Interviewer: How does a small helical binder grip a surface that mixes exposed greasy side chains with polar groups and bare loop backbone? That is the problem posed by this site on a bacterial thioesterase domain-containing protein.

The target sequence is: MDTPWPAMEGAHSPFISFIGGRLEEARPGYARISLRGVPALADAWGRMHAGAITAIMDSAVGAALGHLKVQRGRGTAPQATIAMDVSFVAPAASDDELVAEGRVVELDRNVAHGEAELRRRDGSLIARGSFVFVVGEGGRWPRPT

The starting minibinder, 66 residues long, is: DDYFSEEQIQKLIDEVLEESDNPAFRKVVKLLLDGGDPDEIEKLALRLNEDEYNTFYIIYYYFENR

The two are predicted to dock like this:
Amino acid sequence: MDTPWPAMEGAHSPFISFIGGRLEEARPGYARISLRGVPALADAWGRMHAGAITAIMDSAVGAALGHLKVQRGRGTAPQATIAMDVSFVAPAASDDELVAEGRVVELDRNVAHGEAELRRRDGSLIARGSFVFVVGEGGRWPRPT
Amino acid sequence: DDYFSEEQIQKLIDEVLEESDNPAFRKVVKLLLDGGDPDEIEKLALRLNEDEYNTFYIIYYYFENR
């Protein structure tokens, strides 16, 4: 049974691809991104770097929001993360395969709230977090200040 | 799964082509419309930021599954 995903499966934006992330699923309000650790992502103790964990969780919510925007007729509205709150519940080995699931909890005009969990392949929880995005109006990209 | 109507996809395409200030984004969307070289599409996709890539992927998926 063929998957609905195109031949570019696993490809993602340059930053997420650079750290080894692969997009597994995205739909309005939900996305899942996997990450397999490489030595460059390890911290001094051989654990997966907290920054890599945070990045993949943020991008999972971001992809979920991006799809939701299209569903809502706002597909070219720009978005930016303005807050992240991540709790690291357990360490991950630098060579673990980790999966971030991101969900949009609410999109209210110019603000979106999302949540993500990062788990090992066996389902054990590594981290959870909440994320806040601003969403612009129209096709204009907001400039960082 | 068919999360987006043809009208939504066409609107998204039109908005990218009219409004994006990233030439690589406009070009890759044009290649999707015209059935362009997959290798060129892949190379251009590497020049997209994360927000642009999400939009590109939605359009790409639509054409690959219609």

Designer: Its fourth helix lies across the target's N-terminal loop and the helix bearing H67 and V70, while its first helix reaches the target's loop around G75. Every effect here comes from comparing computed models, so neither structures nor outcomes are measured.

Interviewer: Start with the binder's L to D at position 48.

Designer: It comes out behind in the prediction. This loop leucine only grazes the target's P14, yet with aspartate the model cannot place the binder reliably. So light a contact hardly explains that.

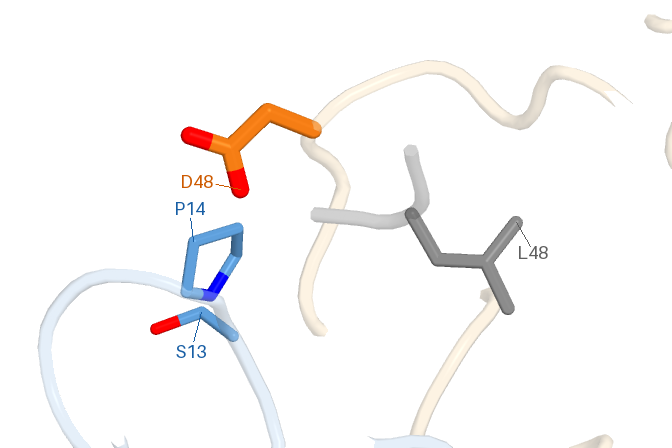
L to D at position 48 near the target's S13 and P14, with the old side chain gray, the new one orange and target residues blue. Only one of the repeated predictions is pictured each time, with dashes for its possible hydrogen bonds; a bond that most other predictions lack is treated as absent in the text.

Interviewer: What about Y to K at position 61?

Designer: That is a predicted gain, and it becomes the parent sequence. The tyrosine in helix 4 rests on the target's P4 and W5, whereas lysine makes no lasting contact. The binder's P38 and I41 now reach the target's W5 and P6, so removing the ring may let that loop settle against helix 3.

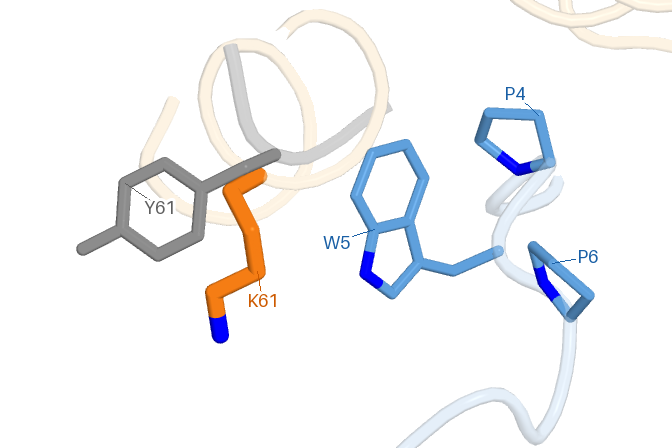
Y to K at position 61, with the target's P4, W5 and P6.

Interviewer: And N to V at position 54?

Designer: The prediction is essentially unchanged, so the parent stays. Valine keeps this helix 4 position against the target's A63 and adds G66, without evident benefit.

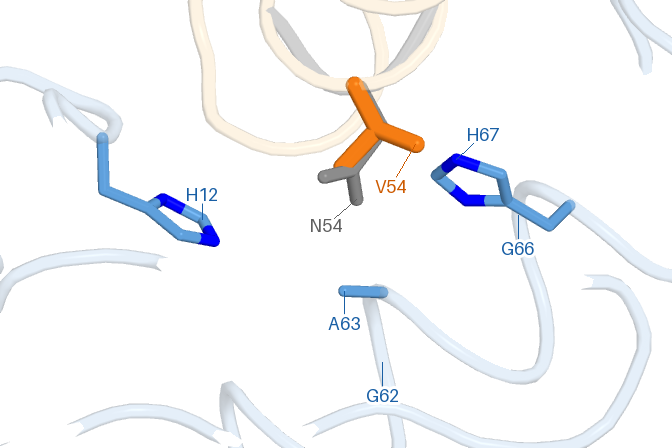
N to V at position 54, with the target's A63, G66 and H67.

Interviewer: Y to F at position 53?

Designer: The predicted effect is neutral, and the swap is not kept. Both rings, projecting from helix 4, lie against the target's M8, A11, H12 and S13, suggesting that the hydroxyl contributes little.

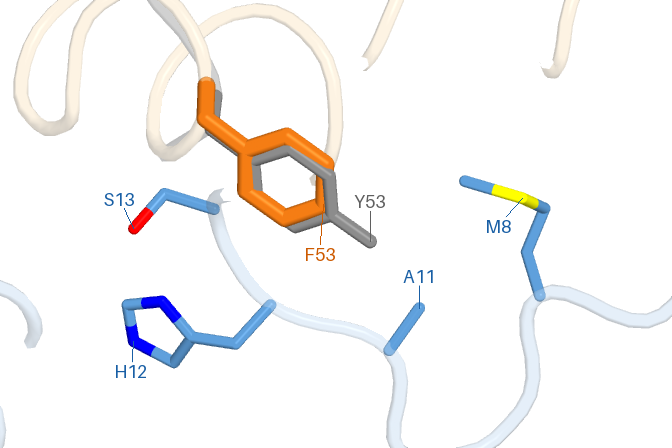
Y to F at position 53, with the target's M8, A11, H12 and S13.

Interviewer: The next step combines D to E at position 39, A to E at 45, Y to F at 53 and T to V at 55.

Designer: Predicted affinity increases, and all four enter the parent sequence. In the binder's helix 3, E39 makes no stable contact, while E45 brushes the target's H12 as well as M8 and P14. The binder's V55 gives up a hydrogen bond to the target's G75 backbone, and its Y57 gains the target's H67. No single swap can take the credit, and the one at 53 was neutral alone.

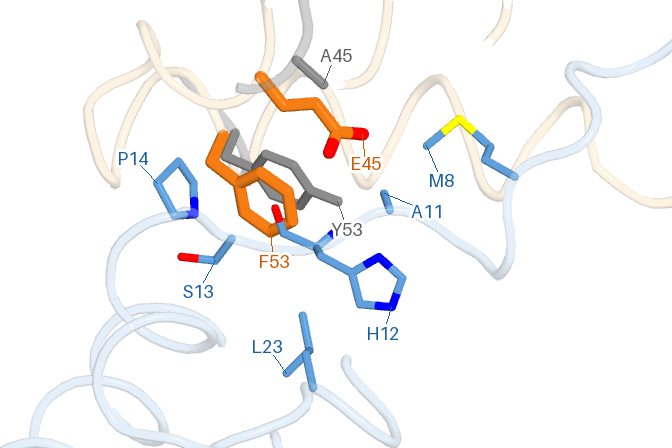
Y to F at position 53 and A to E at 45, with the target's M8, H12, S13 and P14.

Interviewer: Then E to D at position 50, F to Y at 53, V to A at 55 and E to K at 64?

Designer: This is a large predicted loss, leaving no dependable binding arrangement. All four sit in helix 4. The parent's E50 hydrogen-bonds to the target's S59, and a shorter aspartate might not reach, but the swaps cannot be separated.

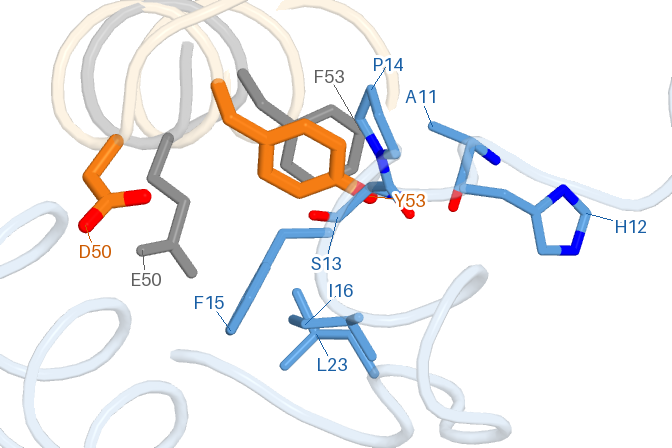
F to Y at position 53 and E to D at 50, laid onto the parent's pose, with the target's H12, S13 and F15.

Interviewer: How about F to L at position 25, E to K at 42, Y to S at 57 and Y to F at 60?

Designer: The predicted effect is negative, so none is retained. Position 25 has no regular target contact either way. Serine at 57 loses the tyrosine's packing against the target's L23 and H67, touching M8 instead. Position 42 loses the target's M8, and 60 loses G10. The missing ring at 57 is a plausible but unproven cause.

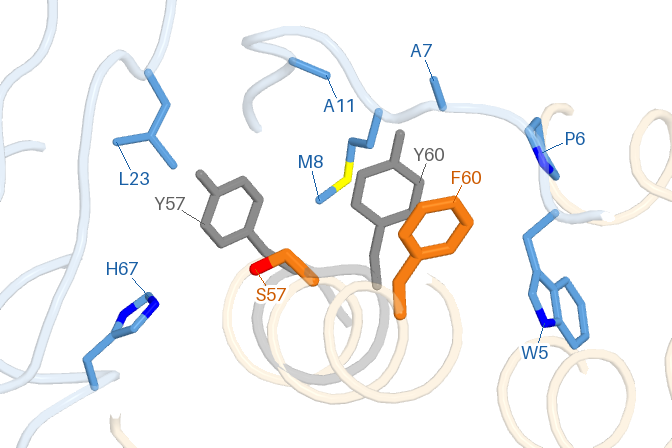
Y to F at position 60 and Y to S at 57, with the target's W5, M8, L23 and H67.

Interviewer: What does F to V at position 63 do?

Designer: It is predicted to diminish binding sharply, and the binder's placement becomes uncertain. The phenylalanine has no consistent target contact in this parent, so contacts offer no explanation. Perhaps valine, a poorer helix former, unsettles helix 4.

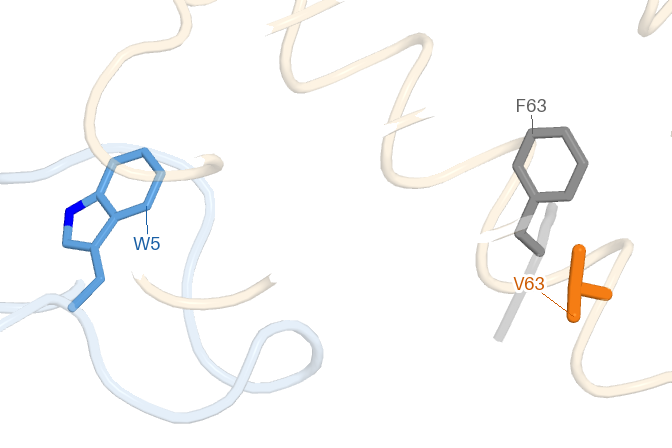
F to V at position 63, with the target's W5.

Interviewer: V to L at position 55?

Designer: Leucine comes out ahead in the prediction and joins the parent sequence. Valine only skims the target's G75, while the longer leucine lies against both G75 and T76. Glycine leaves backbone exposed, which a nonpolar side chain with enough reach can plausibly cover.

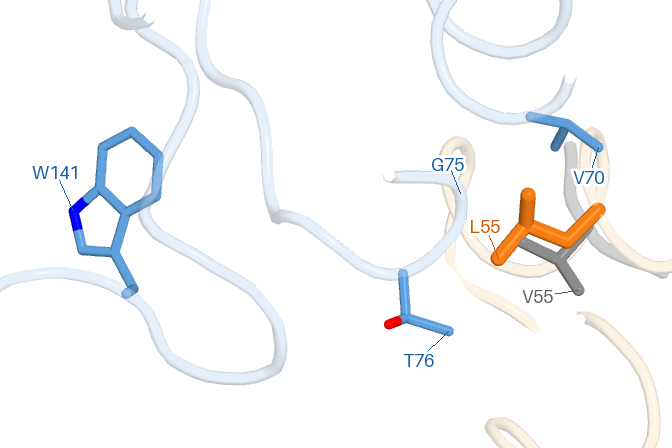
V to L at position 55, with the target's V70, G75 and T76.

Interviewer: And E to R at position 15?

Designer: Predicted affinity decreases steeply. Glutamate, in helix 1, just touches the target's T76, whereas arginine hydrogen-bonds to it and to the G139 backbone. However, the binder's K11 loses its bond to the target's G73, and its L12 leaves the target's V70. The new bonds may come at the expense of how the helix sits.

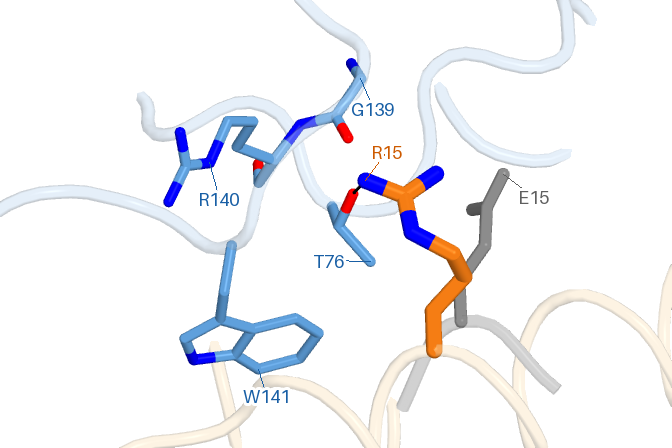
E to R at position 15, with the target's T76, G139 and R140.

Interviewer: F to Y at position 4?

Designer: That gives a predicted loss. In the binder's opening loop, phenylalanine nestles among the target's P28, H67, V70 and Q71. Tyrosine trades packing on H67 for a hydrogen bond, which may not repay the cost of taking its hydroxyl out of water.

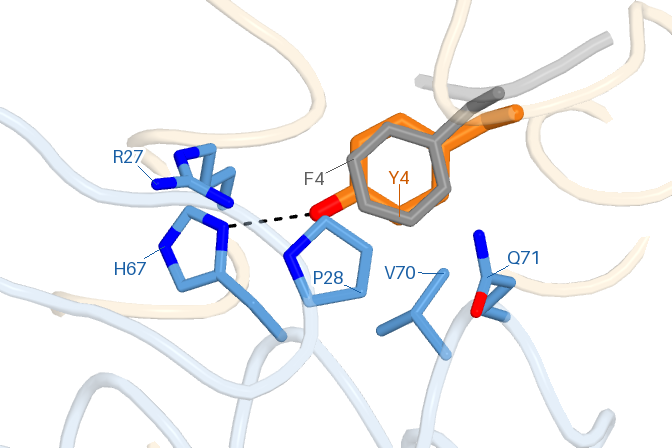
F to Y at position 4, with the target's P28, H67, V70 and Q71.

Interviewer: Suppose D to S at position 1, F to Y at 4, L to A at 55 and F to V at 63 come together.

Designer: The combination falls far behind in the prediction, with no trustworthy pose. The swaps at 4 and 63 were each unfavorable alone, and the parent's F63 now touches the target's W5. Alanine at 55 would also cover less of the target's G75 and T76.

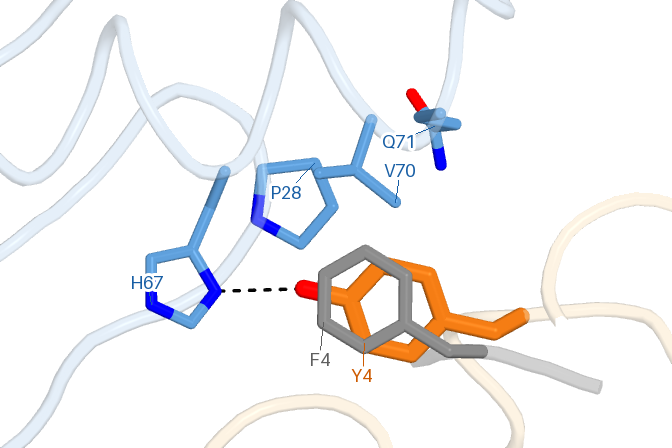
F to Y at position 4, with the target's P28, H67, V70 and Q71.

Interviewer: What happens with L to N at position 48?

Designer: The predicted effect is strongly negative. Asparagine still grazes the target's P14, but the binder shifts, and its L32, P38 and I41 all lose the target's P6. Since charged and neutral polar replacements both fare poorly, leucine may support the binder's own shape.

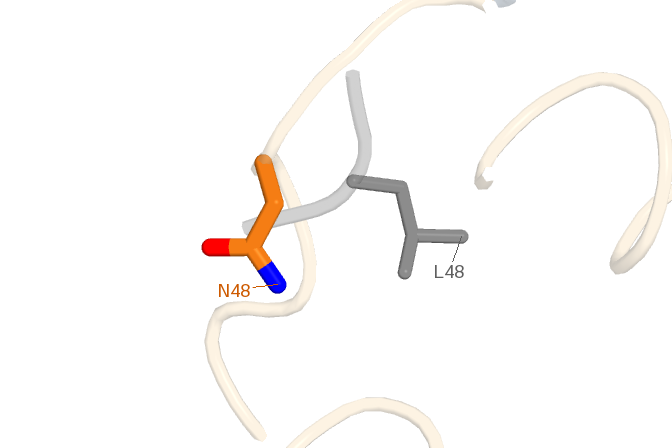
L to N at position 48, with no target residue close enough to draw.

Interviewer: Now E to D at position 19, I to V at 41, F to L at 53 and E to G at 64.

Designer: Predicted affinity drops heavily, and no reliable complex emerges. Every swap trims a side chain that meets the target, respectively at T76, P6, the patch around H12, and W5. Glycine can also weaken a helix, so the blame is unclear.

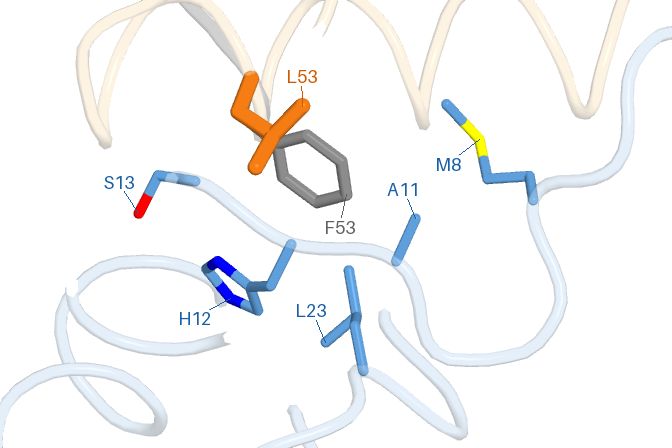
F to L at position 53, laid onto the parent's pose, with the target's M8, H12, S13 and L23.

Interviewer: F to N at position 56?

Designer: It brings a large predicted loss, with the pose left in doubt. This helix 4 ring leans on the target's M8. Methionine pairs well with aromatic rings, and a small polar amide probably cannot substitute.

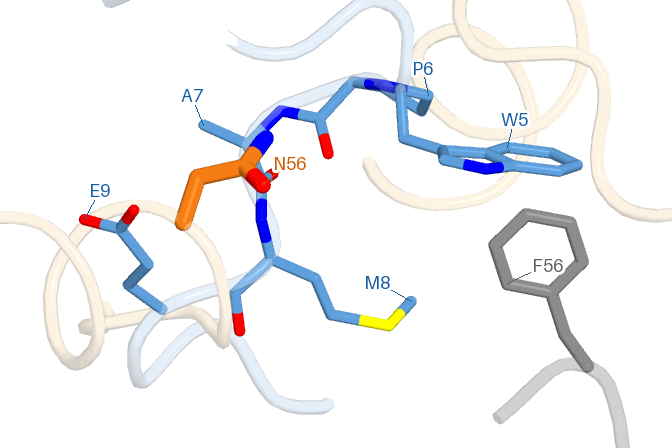
F to N at position 56, laid onto the parent's pose, with the target's P6, A7 and M8.

Interviewer: Take D to Q at position 21, N to V at 54, I to V at 58 and Y to W at 60.

Designer: Together they are predicted to boost binding, and they form the new parent sequence. The binder's W60 keeps the target's W5, M8 and a hydrogen bond to the P6 backbone, while its packing moves from P6 to A7. Valine at 54 adds the target's G66, valine at 58 retains H67 and V70, and glutamine at 21 makes no persistent contact. The broader ring may help, but nothing isolates it.

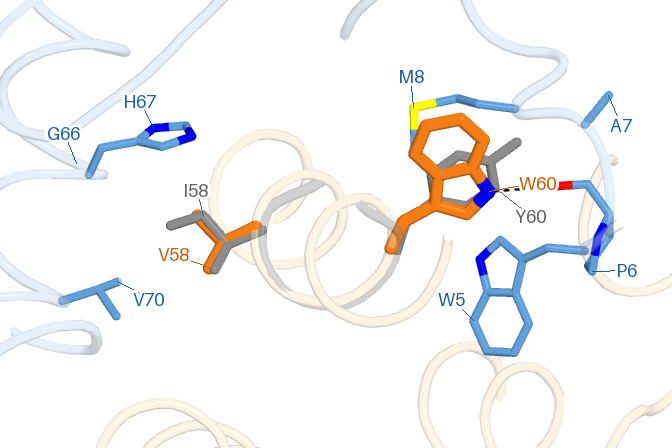
Y to W at position 60 and I to V at 58, with the target's W5, A7, M8, H67 and V70.

Interviewer: And E to Q at position 15?

Designer: Predicted affinity decreases, so glutamate stays. In this parent it hydrogen-bonds to the target's T76, whereas glutamine merely brushes G73, G75 and T76. A carboxylate may be the better partner for threonine, consistent with arginine's predicted loss.

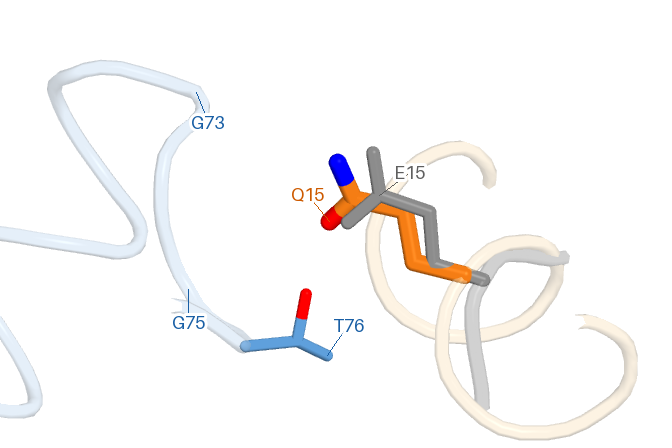
E to Q at position 15, with the target's G73, G75 and T76.

Interviewer: Which design is best overall?

Designer: The parent that acquired W60, which comes out far ahead of the start in the prediction and has a confidently modelled interface.

Its sequence is: DDYFSEEQIQKLIDEVLEESQNPAFRKVVKLLLDGGDPEEIEKLELRLNEDEFVLFYVIWKYFENR

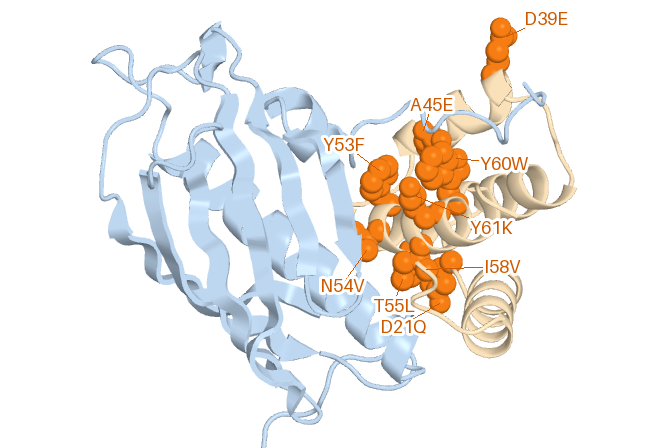
The final complex, with the target pale blue, the binder pale orange and side chains that differ from the start as orange spheres.

Interviewer: So what does this target want from a binder?

Designer: The predictions favor aromatic binder residues at 53, 56, 57 and 60 around the target's M8, with 60 and F63 also meeting its W5. They favor the binder's F4 and an aliphatic residue at 58 against the target's H67 and V70, and leucine at 55 over its G75 and T76. Binder glutamates at 15 and 50 supply hydrogen bonds to the target's T76 and S59, though 50 was never varied alone.

Elsewhere on the binder, lysine is preferred to tyrosine at 61. The predictions argue against polar replacements at 48 or 56, valine at 63, an added hydroxyl at 4, and arginine or glutamine at 15.